Designing a minibinder against a bifunctional nuclease family protein

Our target is a bifunctional nuclease family protein from Planctomycetota, or possibly one domain of it. The site is an exposed strand edge, flanked by a helix and loops.

Target sequence: MALVAAKLSKVMVLDNKTYHTIFIEEAGGAKRHFPIEIGLFEAVALIRKLDGEDTLRPMTHDLMQNVVSALGGSIKEVHITELKNATFFAEVVIETEDGEVTVDARPSDALVLAASAKVDLFVDDSVFQASMTV

We begin with this 84-residue minibinder: QRNYSSYTFYKSENVLKVVATKDGVVRLYIYFILDDDDEDFDDFFDDDDGFGLRELLRYLLKELGFSEDFLEQFFRDLERVLNQ

Here is the predicted structure of the unmutated complex.
């Protein structure tokens, strides 16, 4: 497992489609990239963060961050760890008083949490390799 | 009958938001997340092995009903805005 710094580079939302596309890009080096298809609600949550929208009540991903904080933890970073059978796997890394805890997550949810918490994204090198080959 | 197609770009320090509208309905949002030291247009127009994002976007806009004339102007203006 060799994590490489990455970033969300683009979000594309299509009218009347079930799935929407986000694009992940390696932060340096060859600037490798790949798309991930996500659901509408996750796409909307993400673009609200990108638009800088404030809401009177916490949205779902804001609530998730608030719960982590209320329990004494903080979101440290997020990882996209594997591409297996056309499915991307991700995790949220939480720092606690007892050390790090990792939580399995969909890439869409992990990315919304990373945007909300303003933390870094990392991608396993194997994910870039798998997305570039047929 | 209506045959209006339009697009608008909203650029900030961190984001280029692109909205494409056909006949009064928004058909596409694209958010380019900009970095001070990155040239996102290079990644967008790269023709190397694998995925051609411009070709994917052109295909999707055609599927959403945008004309070839619209697409030519849209991509020309998008490239110009990304190079600013």
């Amino acid at each position: 497992m060799a994590l490489v710094a990455a970033k969300l580079s683009k979000v594309m939302v299509l009218d009347n489609k079930t799935y929407h596309t986000i694009f992940i890009e390696e932060a340096g080096g060859a600037k490798r990239h790949f798309p991930i298809e996500i659901g509408l609600f996750e796409a909307v949550a993400l673009i609200r963060k990108l638009d800088g929208e404030d809401t009177l009540r916490p949205m779902t991903h804001d609530l998730m961050q608030n719960v982590v904080s209320a329990l004494g933890g903080s979101i440290k970073e997020v990882h996209i760890t594997e591409l297996k059978n056309a499915t991307f796997f991700a995790e949220v890394v939480i720092e606690t008083e007892d050390g790090e805890v990792t939580v399995d997550a969909r890439p869409s949810d992990a990315l919304v949490l990373a945007a909300s918490a303003k933390v870094d994204l990392f991608v396993d090198d194997s994910v870039f390799q798998a997305s570039m080959t047929v | 009958q209506r045959n209006y197609s339009s697009y608008t770009f909203y650029k900030s320090e961190n984001v280029l938001k692109v909205v494409a509208t056909k006949d009064g309905v928004v058909r596409l949002y694209i958010y380019f997340i900009l970095d001070d030291d990155d040239e996102d247009f290079d990644d967008f127009f790269d023709d190397d092995d694998g995925f051609g994002l411009r070709e994917l976007l052109r295909y999707l806009l055609k599927e959403l009903g945008f004309s070839e004339d619209f697409l030519e102007q849209f991509f020309r203006d998008l490239e110009r805005v990304l190079n600013q």

The binder's third strand pairs with the target through backbone hydrogen bonds to Ser9, Val11, Val13 and Asp15. On one side, binder side chains reach the target's helical residues Ile47, Leu50 and Asp51. On the other, they meet its Lys10, Met12, Leu14 and Phe23.

Every structure here is a model, and every verdict on binding comes from a calculation on the modelled interface, not from an experiment. We compare each variant with the best design so far, which we call the template.

1. We start with I33L. The binder's Ile33, in the pairing strand, rests against the target's Leu8, Ser9 and Leu50 and makes a backbone hydrogen bond with Ser9. Predicted binding stays about the same, so we keep the template. Leucine preserves all these contacts, which suggests that this hydrophobic spot accepts either branching pattern.

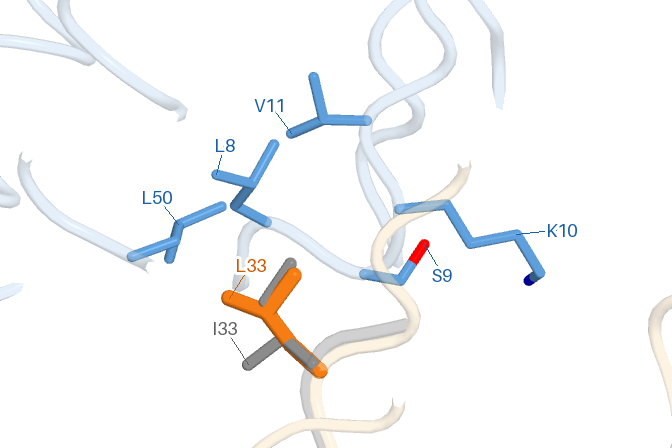
I33L beside the target's Leu8, Ser9 and Leu50, with the old side chain in gray, the new one in orange and target residues in blue. The close-ups each come from a single predicted structure, whose polar contacts are dashed; the text goes by what most predictions agree on, which may be fewer bonds.

2. D38A takes us to a binder loop, where Asp38 forms a salt bridge with the target's Lys7 but also lies near the like charge of its Glu25. Computed binding holds level, and the template stands. Alanine makes no lasting contact. Perhaps the lost attraction and repulsion cancel, or perhaps neither matters much in an exposed loop.

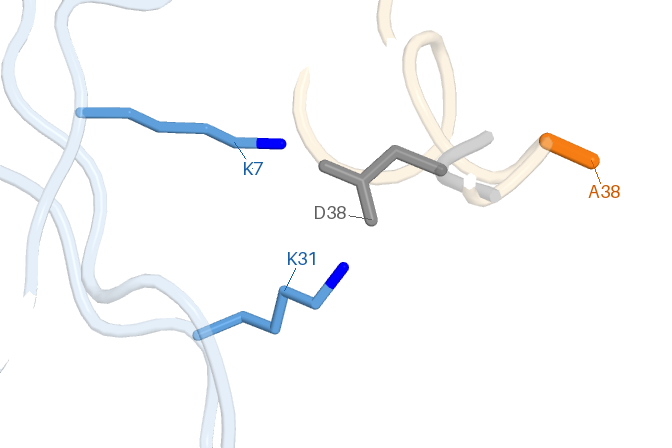
D38A with the target's Lys7 and Lys31.

3. Back on the pairing strand, we have L28Q. The binder's Leu28 lies against the target's Met12 and Leu14. This variant is predicted to bind far worse, and we discard it. The complex can no longer be modelled reliably, so we cannot read off new contacts. A likely explanation is that a polar amide is poorly suited to covering these greasy side chains.

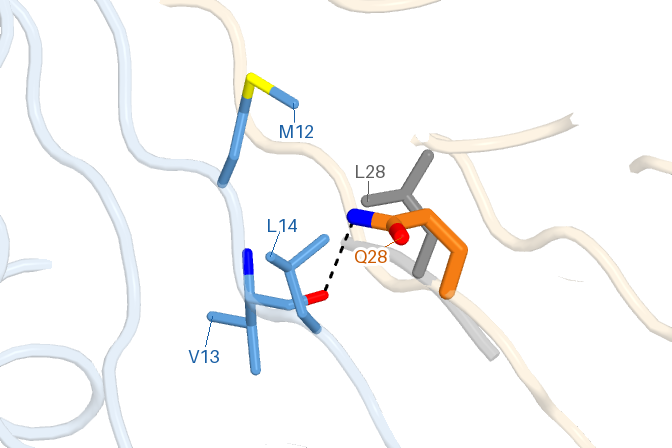
L28Q with the target's Met12, Val13 and Leu14.

4. K17L changes the binder's second strand, where Lys17 makes a salt bridge with the target's Asp51. Computed binding goes down sharply, and the change is dropped. Again there is no trustworthy binding arrangement to inspect. Leucine both removes the charge and puts a hydrophobic group where an acid is the neighbor, and this variant alone cannot separate those effects.

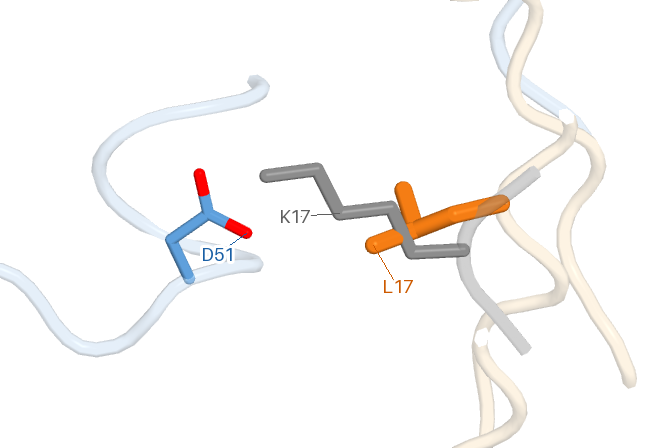
K17L and the target's Asp51, with the variant superimposed on the template's pose.

5. F32Y adds a hydroxyl to the binder's Phe32, whose ring leans on the target's Lys10. The change is predicted to diminish binding, so phenylalanine stays. Tyrosine still touches Lys10, but contacts shift along the strand: the binder's Tyr29 trades the target's Val13 for Ile47, and the binder's Ile30 takes over from Leu28 at the target's Met12. The hydroxyl may unsettle the strand's fit, though the contacts give no clear cause.

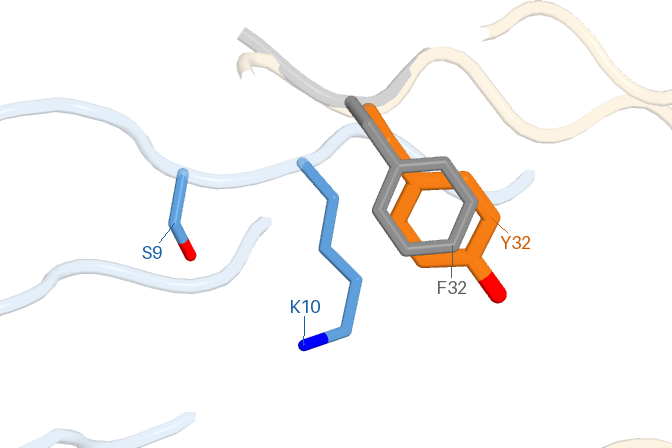
F32Y with the target's Ser9 and Lys10.

6. With L53F we move to the binder's second helix, where Leu53 touches the target's Lys10 and Phe23. The variant is predicted to bind better and becomes our template. Phenylalanine keeps both partners and also reaches the target's Met12, although the binder's Phe44 comes away from Lys10. The larger ring probably covers more of the nonpolar surface formed by the methionine, the aromatic ring and the lysine's hydrocarbon stem.

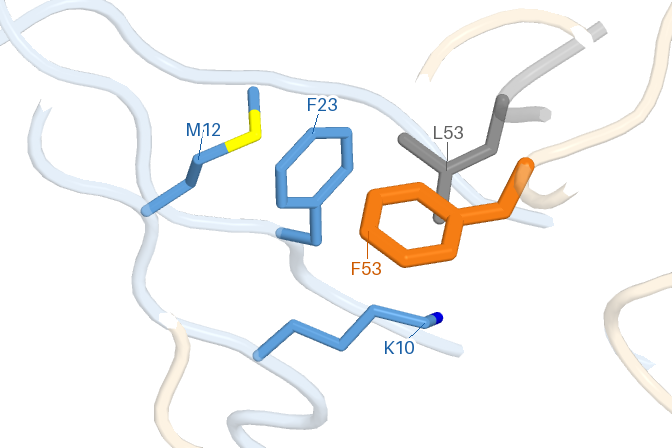
L53F with the target's Lys10, Met12 and Phe23.

7. We revisit I33L, now with Phe53 in place. Here the binder's Ile33 contacts the target's Lys10 as well as Leu8, Ser9 and Leu50. Once more, predicted binding hardly moves, and we keep isoleucine. Leucine gives up Lys10 but holds the rest, including the backbone bond to Ser9, so that extra contact seems dispensable.

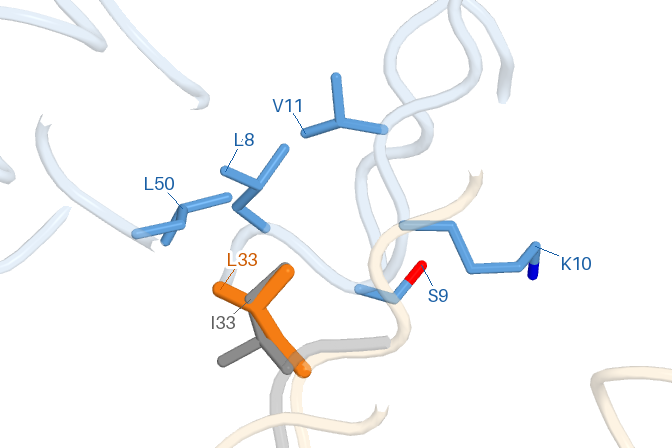
I33L with the target's Leu8, Ser9, Lys10, Val11 and Leu50.

8. I30V shortens a side chain in the pairing strand. The binder's Ile30 only grazes the target's Val11 and Met12. The variant is predicted to bind about as well as the template, which we retain. Valine settles against Met12. Both residues are beta-branched and suit a strand, which may be why the exchange matters so little.

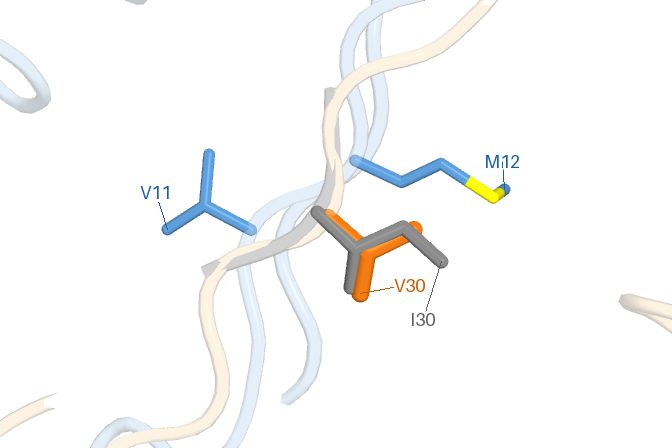
I30V with the target's Val11 and Met12.

9. V26Y puts a large ring near the start of that strand, where the binder's Val26 just brushes the target's Asp15. Computed binding is essentially unchanged, and the change is not kept. Tyrosine has the same marginal contact, so its added bulk apparently finds no target surface to cover.

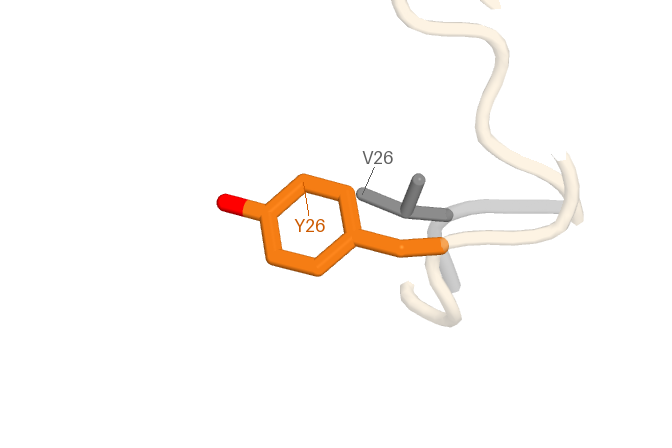
V26Y, with no target residue near enough to be drawn.

10. K17Q returns to the binder lysine that pairs with the target's Asp51. The prediction shows no real difference in binding, and Lys17 stays. Glutamine has no persistent partner, while the binder's Tyr29 gains the target's Ile47 and the binder's Ile30 replaces Leu28 at the target's Met12. So the salt bridge looks dispensable, at least in this template. Leucine's earlier penalty may reflect its hydrophobicity more than the missing charge, although it was tested before Phe53 came in.

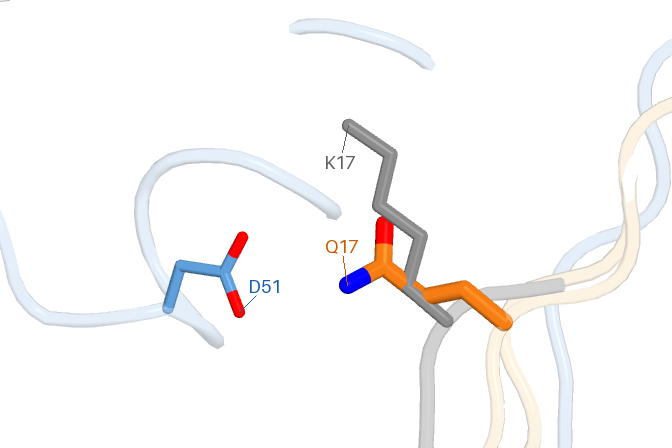
K17Q with the target's Asp51.

11. E39D trims an acidic side chain in a binder loop. Glu39 has no regular partner on the target. Predicted binding remains where it was, and so does the template. Aspartate finds no partner either, as we might expect when a residue outside the interface keeps its charge.

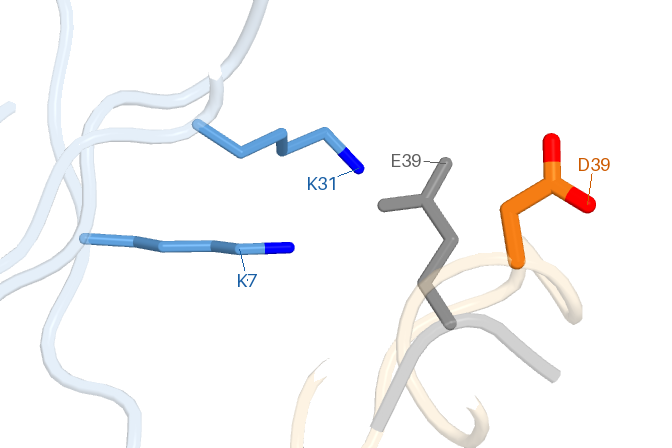
E39D with the target's Lys7 and Lys31.

12. L60F enlarges a residue in the binder's second helix, where Leu60 sits against the target's Met12 and Leu14. The change is predicted to leave binding much as it is, and we pass over it. Phenylalanine meets the same partners, and the binder's Phe44 gains contact with the target's Lys10, including a backbone hydrogen bond. Unlike the ring at position 53, this one reaches no new target residue, which may explain the flat result.

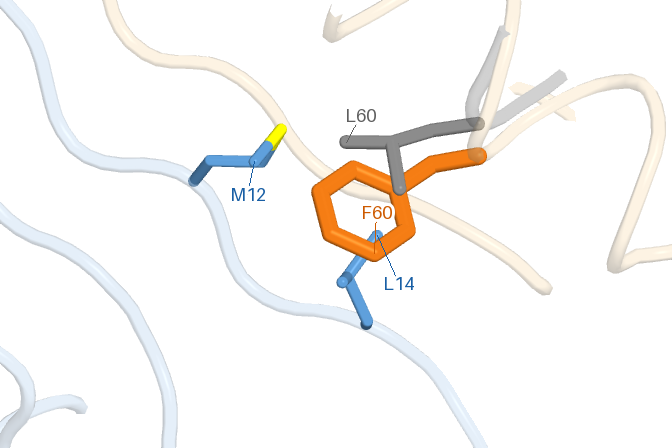
L60F with the target's Met12 and Leu14.

13. One turn along that helix comes L64Y. The binder's Leu64 makes only glancing contact with the target's Leu14 and Asp15. Computed binding goes up, and we carry Tyr64 forward with Phe53 as the new template. Tyrosine lies against Asp15 and hydrogen-bonds to its backbone, while the binder's Leu28 loses the target's Met12. A longer side chain with a polar tip seems well matched to this loop, where a backbone group is available for bonding.

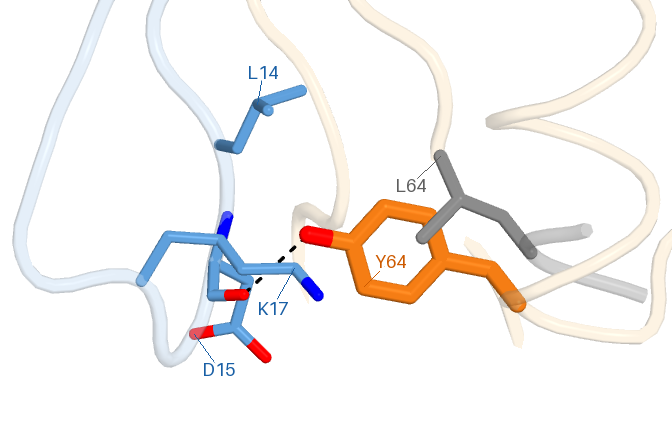
L64Y with the target's Leu14, Asp15 and Lys17.

14. L56N places a polar group in the same helix, where the binder's Leu56 skims the target's Met12 and Phe23. This variant is predicted to bind comparably, so the template holds. Asparagine stays at the fringe of Met12, which the binder's Phe53 loses and Leu28 regains. The binder's Asp40 also picks up a salt bridge with the target's Lys7, while approaching its Glu25. The leucine probably contributes little to begin with.

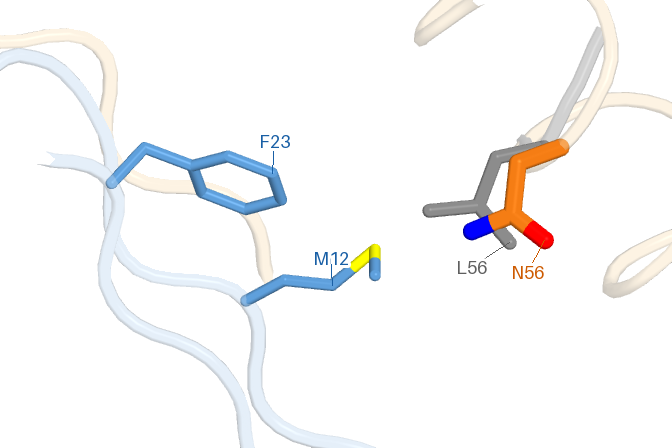
L56N with the target's Met12 and Phe23.

15. D38E lengthens the binder's Asp38, which in this template forms a salt bridge with the target's Lys31. Computed binding neither rises nor falls appreciably, and we keep aspartate. Glutamate holds no stable contact, while the binder's Leu28 and Leu56 meet the target's Met12 and Phe23, respectively. Together with the alanine variant, this suggests that salt bridges from position 38 add little.

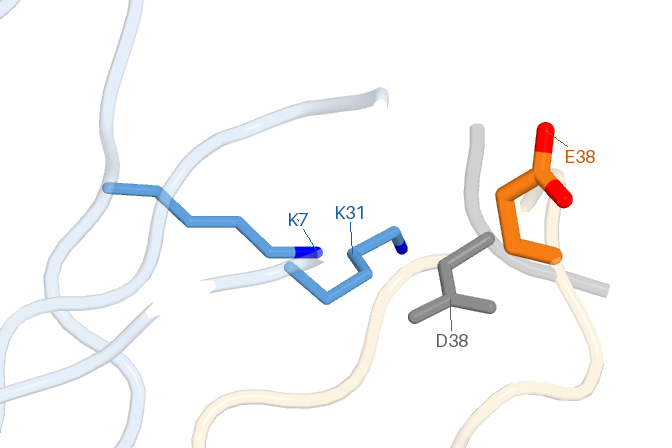
D38E with the target's Lys7 and Lys31.

16. L60N makes position 60 small and polar, replacing the binder leucine that contacts the target's Met12 and Leu14. Predicted binding is about level with the template's, and the change is set aside. Asparagine keeps only Leu14. The binder's Phe53 also lets go of Met12, but its Leu56 now touches the target's Met12 and Phe23, so a neighbor may be compensating.

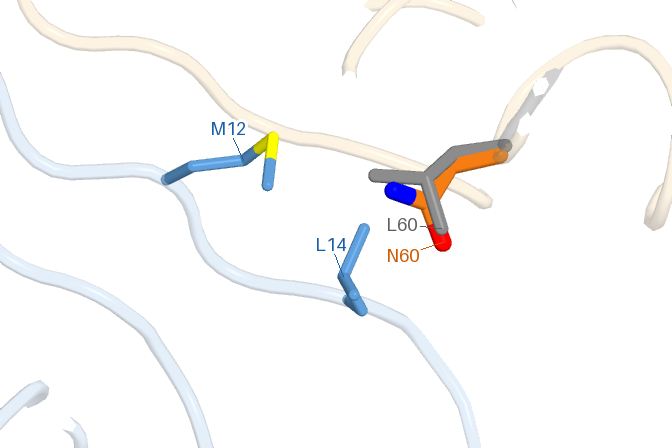
L60N with the target's Met12 and Leu14.

17. I33K brings a charge to the binder's Ile33, which nestles against the target's Leu8, Ser9, Lys10 and Leu50. The change is predicted to diminish binding greatly, and we discard it. Lysine retains its contact and backbone bond with Ser9 but loses the other partners, while the binder's Ile30 gains the target's Met12. Since leucine is tolerated here, the likely cost is lost hydrophobic contact with Leu8 and Leu50, perhaps worsened by a positive charge near Lys10.

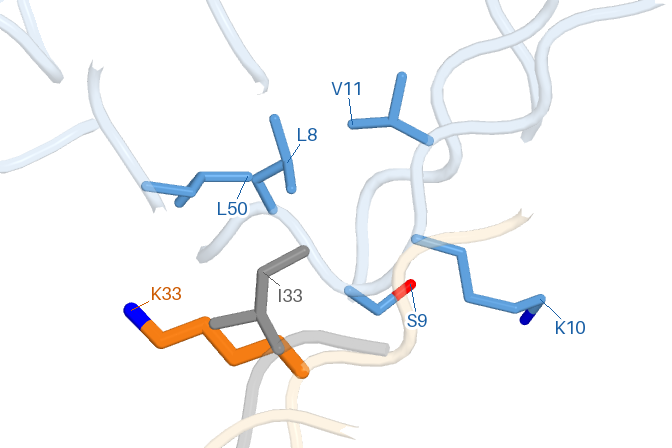
I33K with the target's Leu8, Ser9, Lys10, Val11 and Leu50.

18. L60P puts proline into the binder's second helix, in place of the leucine touching the target's Met12 and Leu14. We see little change in computed binding, and the template remains. Proline keeps Leu14, while the binder's Leu57 reaches the target's Met12 and its Leu56 reaches the target's Phe23. Neighbors again seem to fill in. Proline usually strains a helix, though, so this tolerance may say little about the stability of the fold.

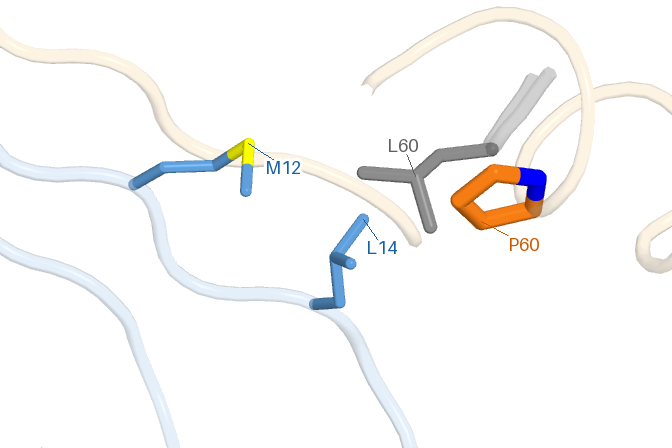
L60P with the target's Met12 and Leu14.

Our best design overall carries L53F/L64Y. It is predicted to bind far better than the starting design, and its interface is modelled with confidence.

Final sequence: QRNYSSYTFYKSENVLKVVATKDGVVRLYIYFILDDDDEDFDDFFDDDDGFGFRELLRYLLKEYGFSEDFLEQFFRDLERVLNQ

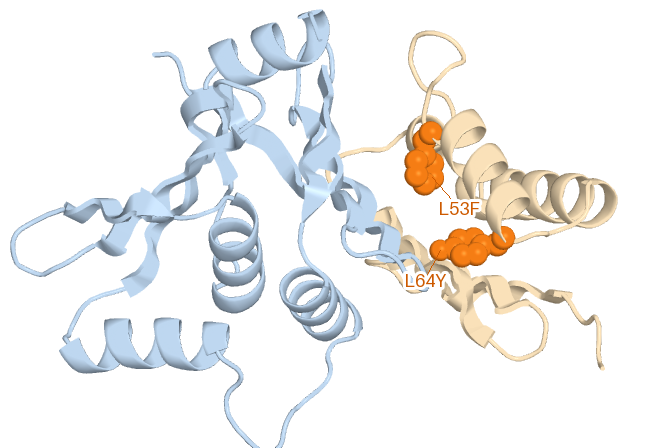
The whole final complex, with the target in pale blue, the binder in pale orange and the side chains that differ from the start as orange spheres.

So what does this target want from a binder? The predictions favor a strand paired along the target's Ser9 to Asp15, with hydrophobic side chains at key points. On the binder, that means isoleucine or leucine at position 33, facing the target's Leu8 and Leu50; leucine at 28, by its Leu14; and phenylalanine at 32, against its Lys10. The binder's Arg27, Tyr29 and Tyr31 also sit in the modelled interface, meeting the target's Asp15, Val13 and the helix around Asp51, respectively, but no variant tests them.

From the binder's second helix, the predictions favor aromatic residues that reach something new: Phe53 across the target's Lys10, Met12 and Phe23, and Tyr64 bonded to the backbone of its Asp15. Facing the target's Asp51, binder position 17 can be lysine or glutamine. Binder positions 26, 30, 38, 39, 56 and 60 tolerate the changes tried, with no predicted gain. What the predictions disfavor is tyrosine at 32 and, much more strongly, glutamine at 28, lysine at 33 and leucine at 17.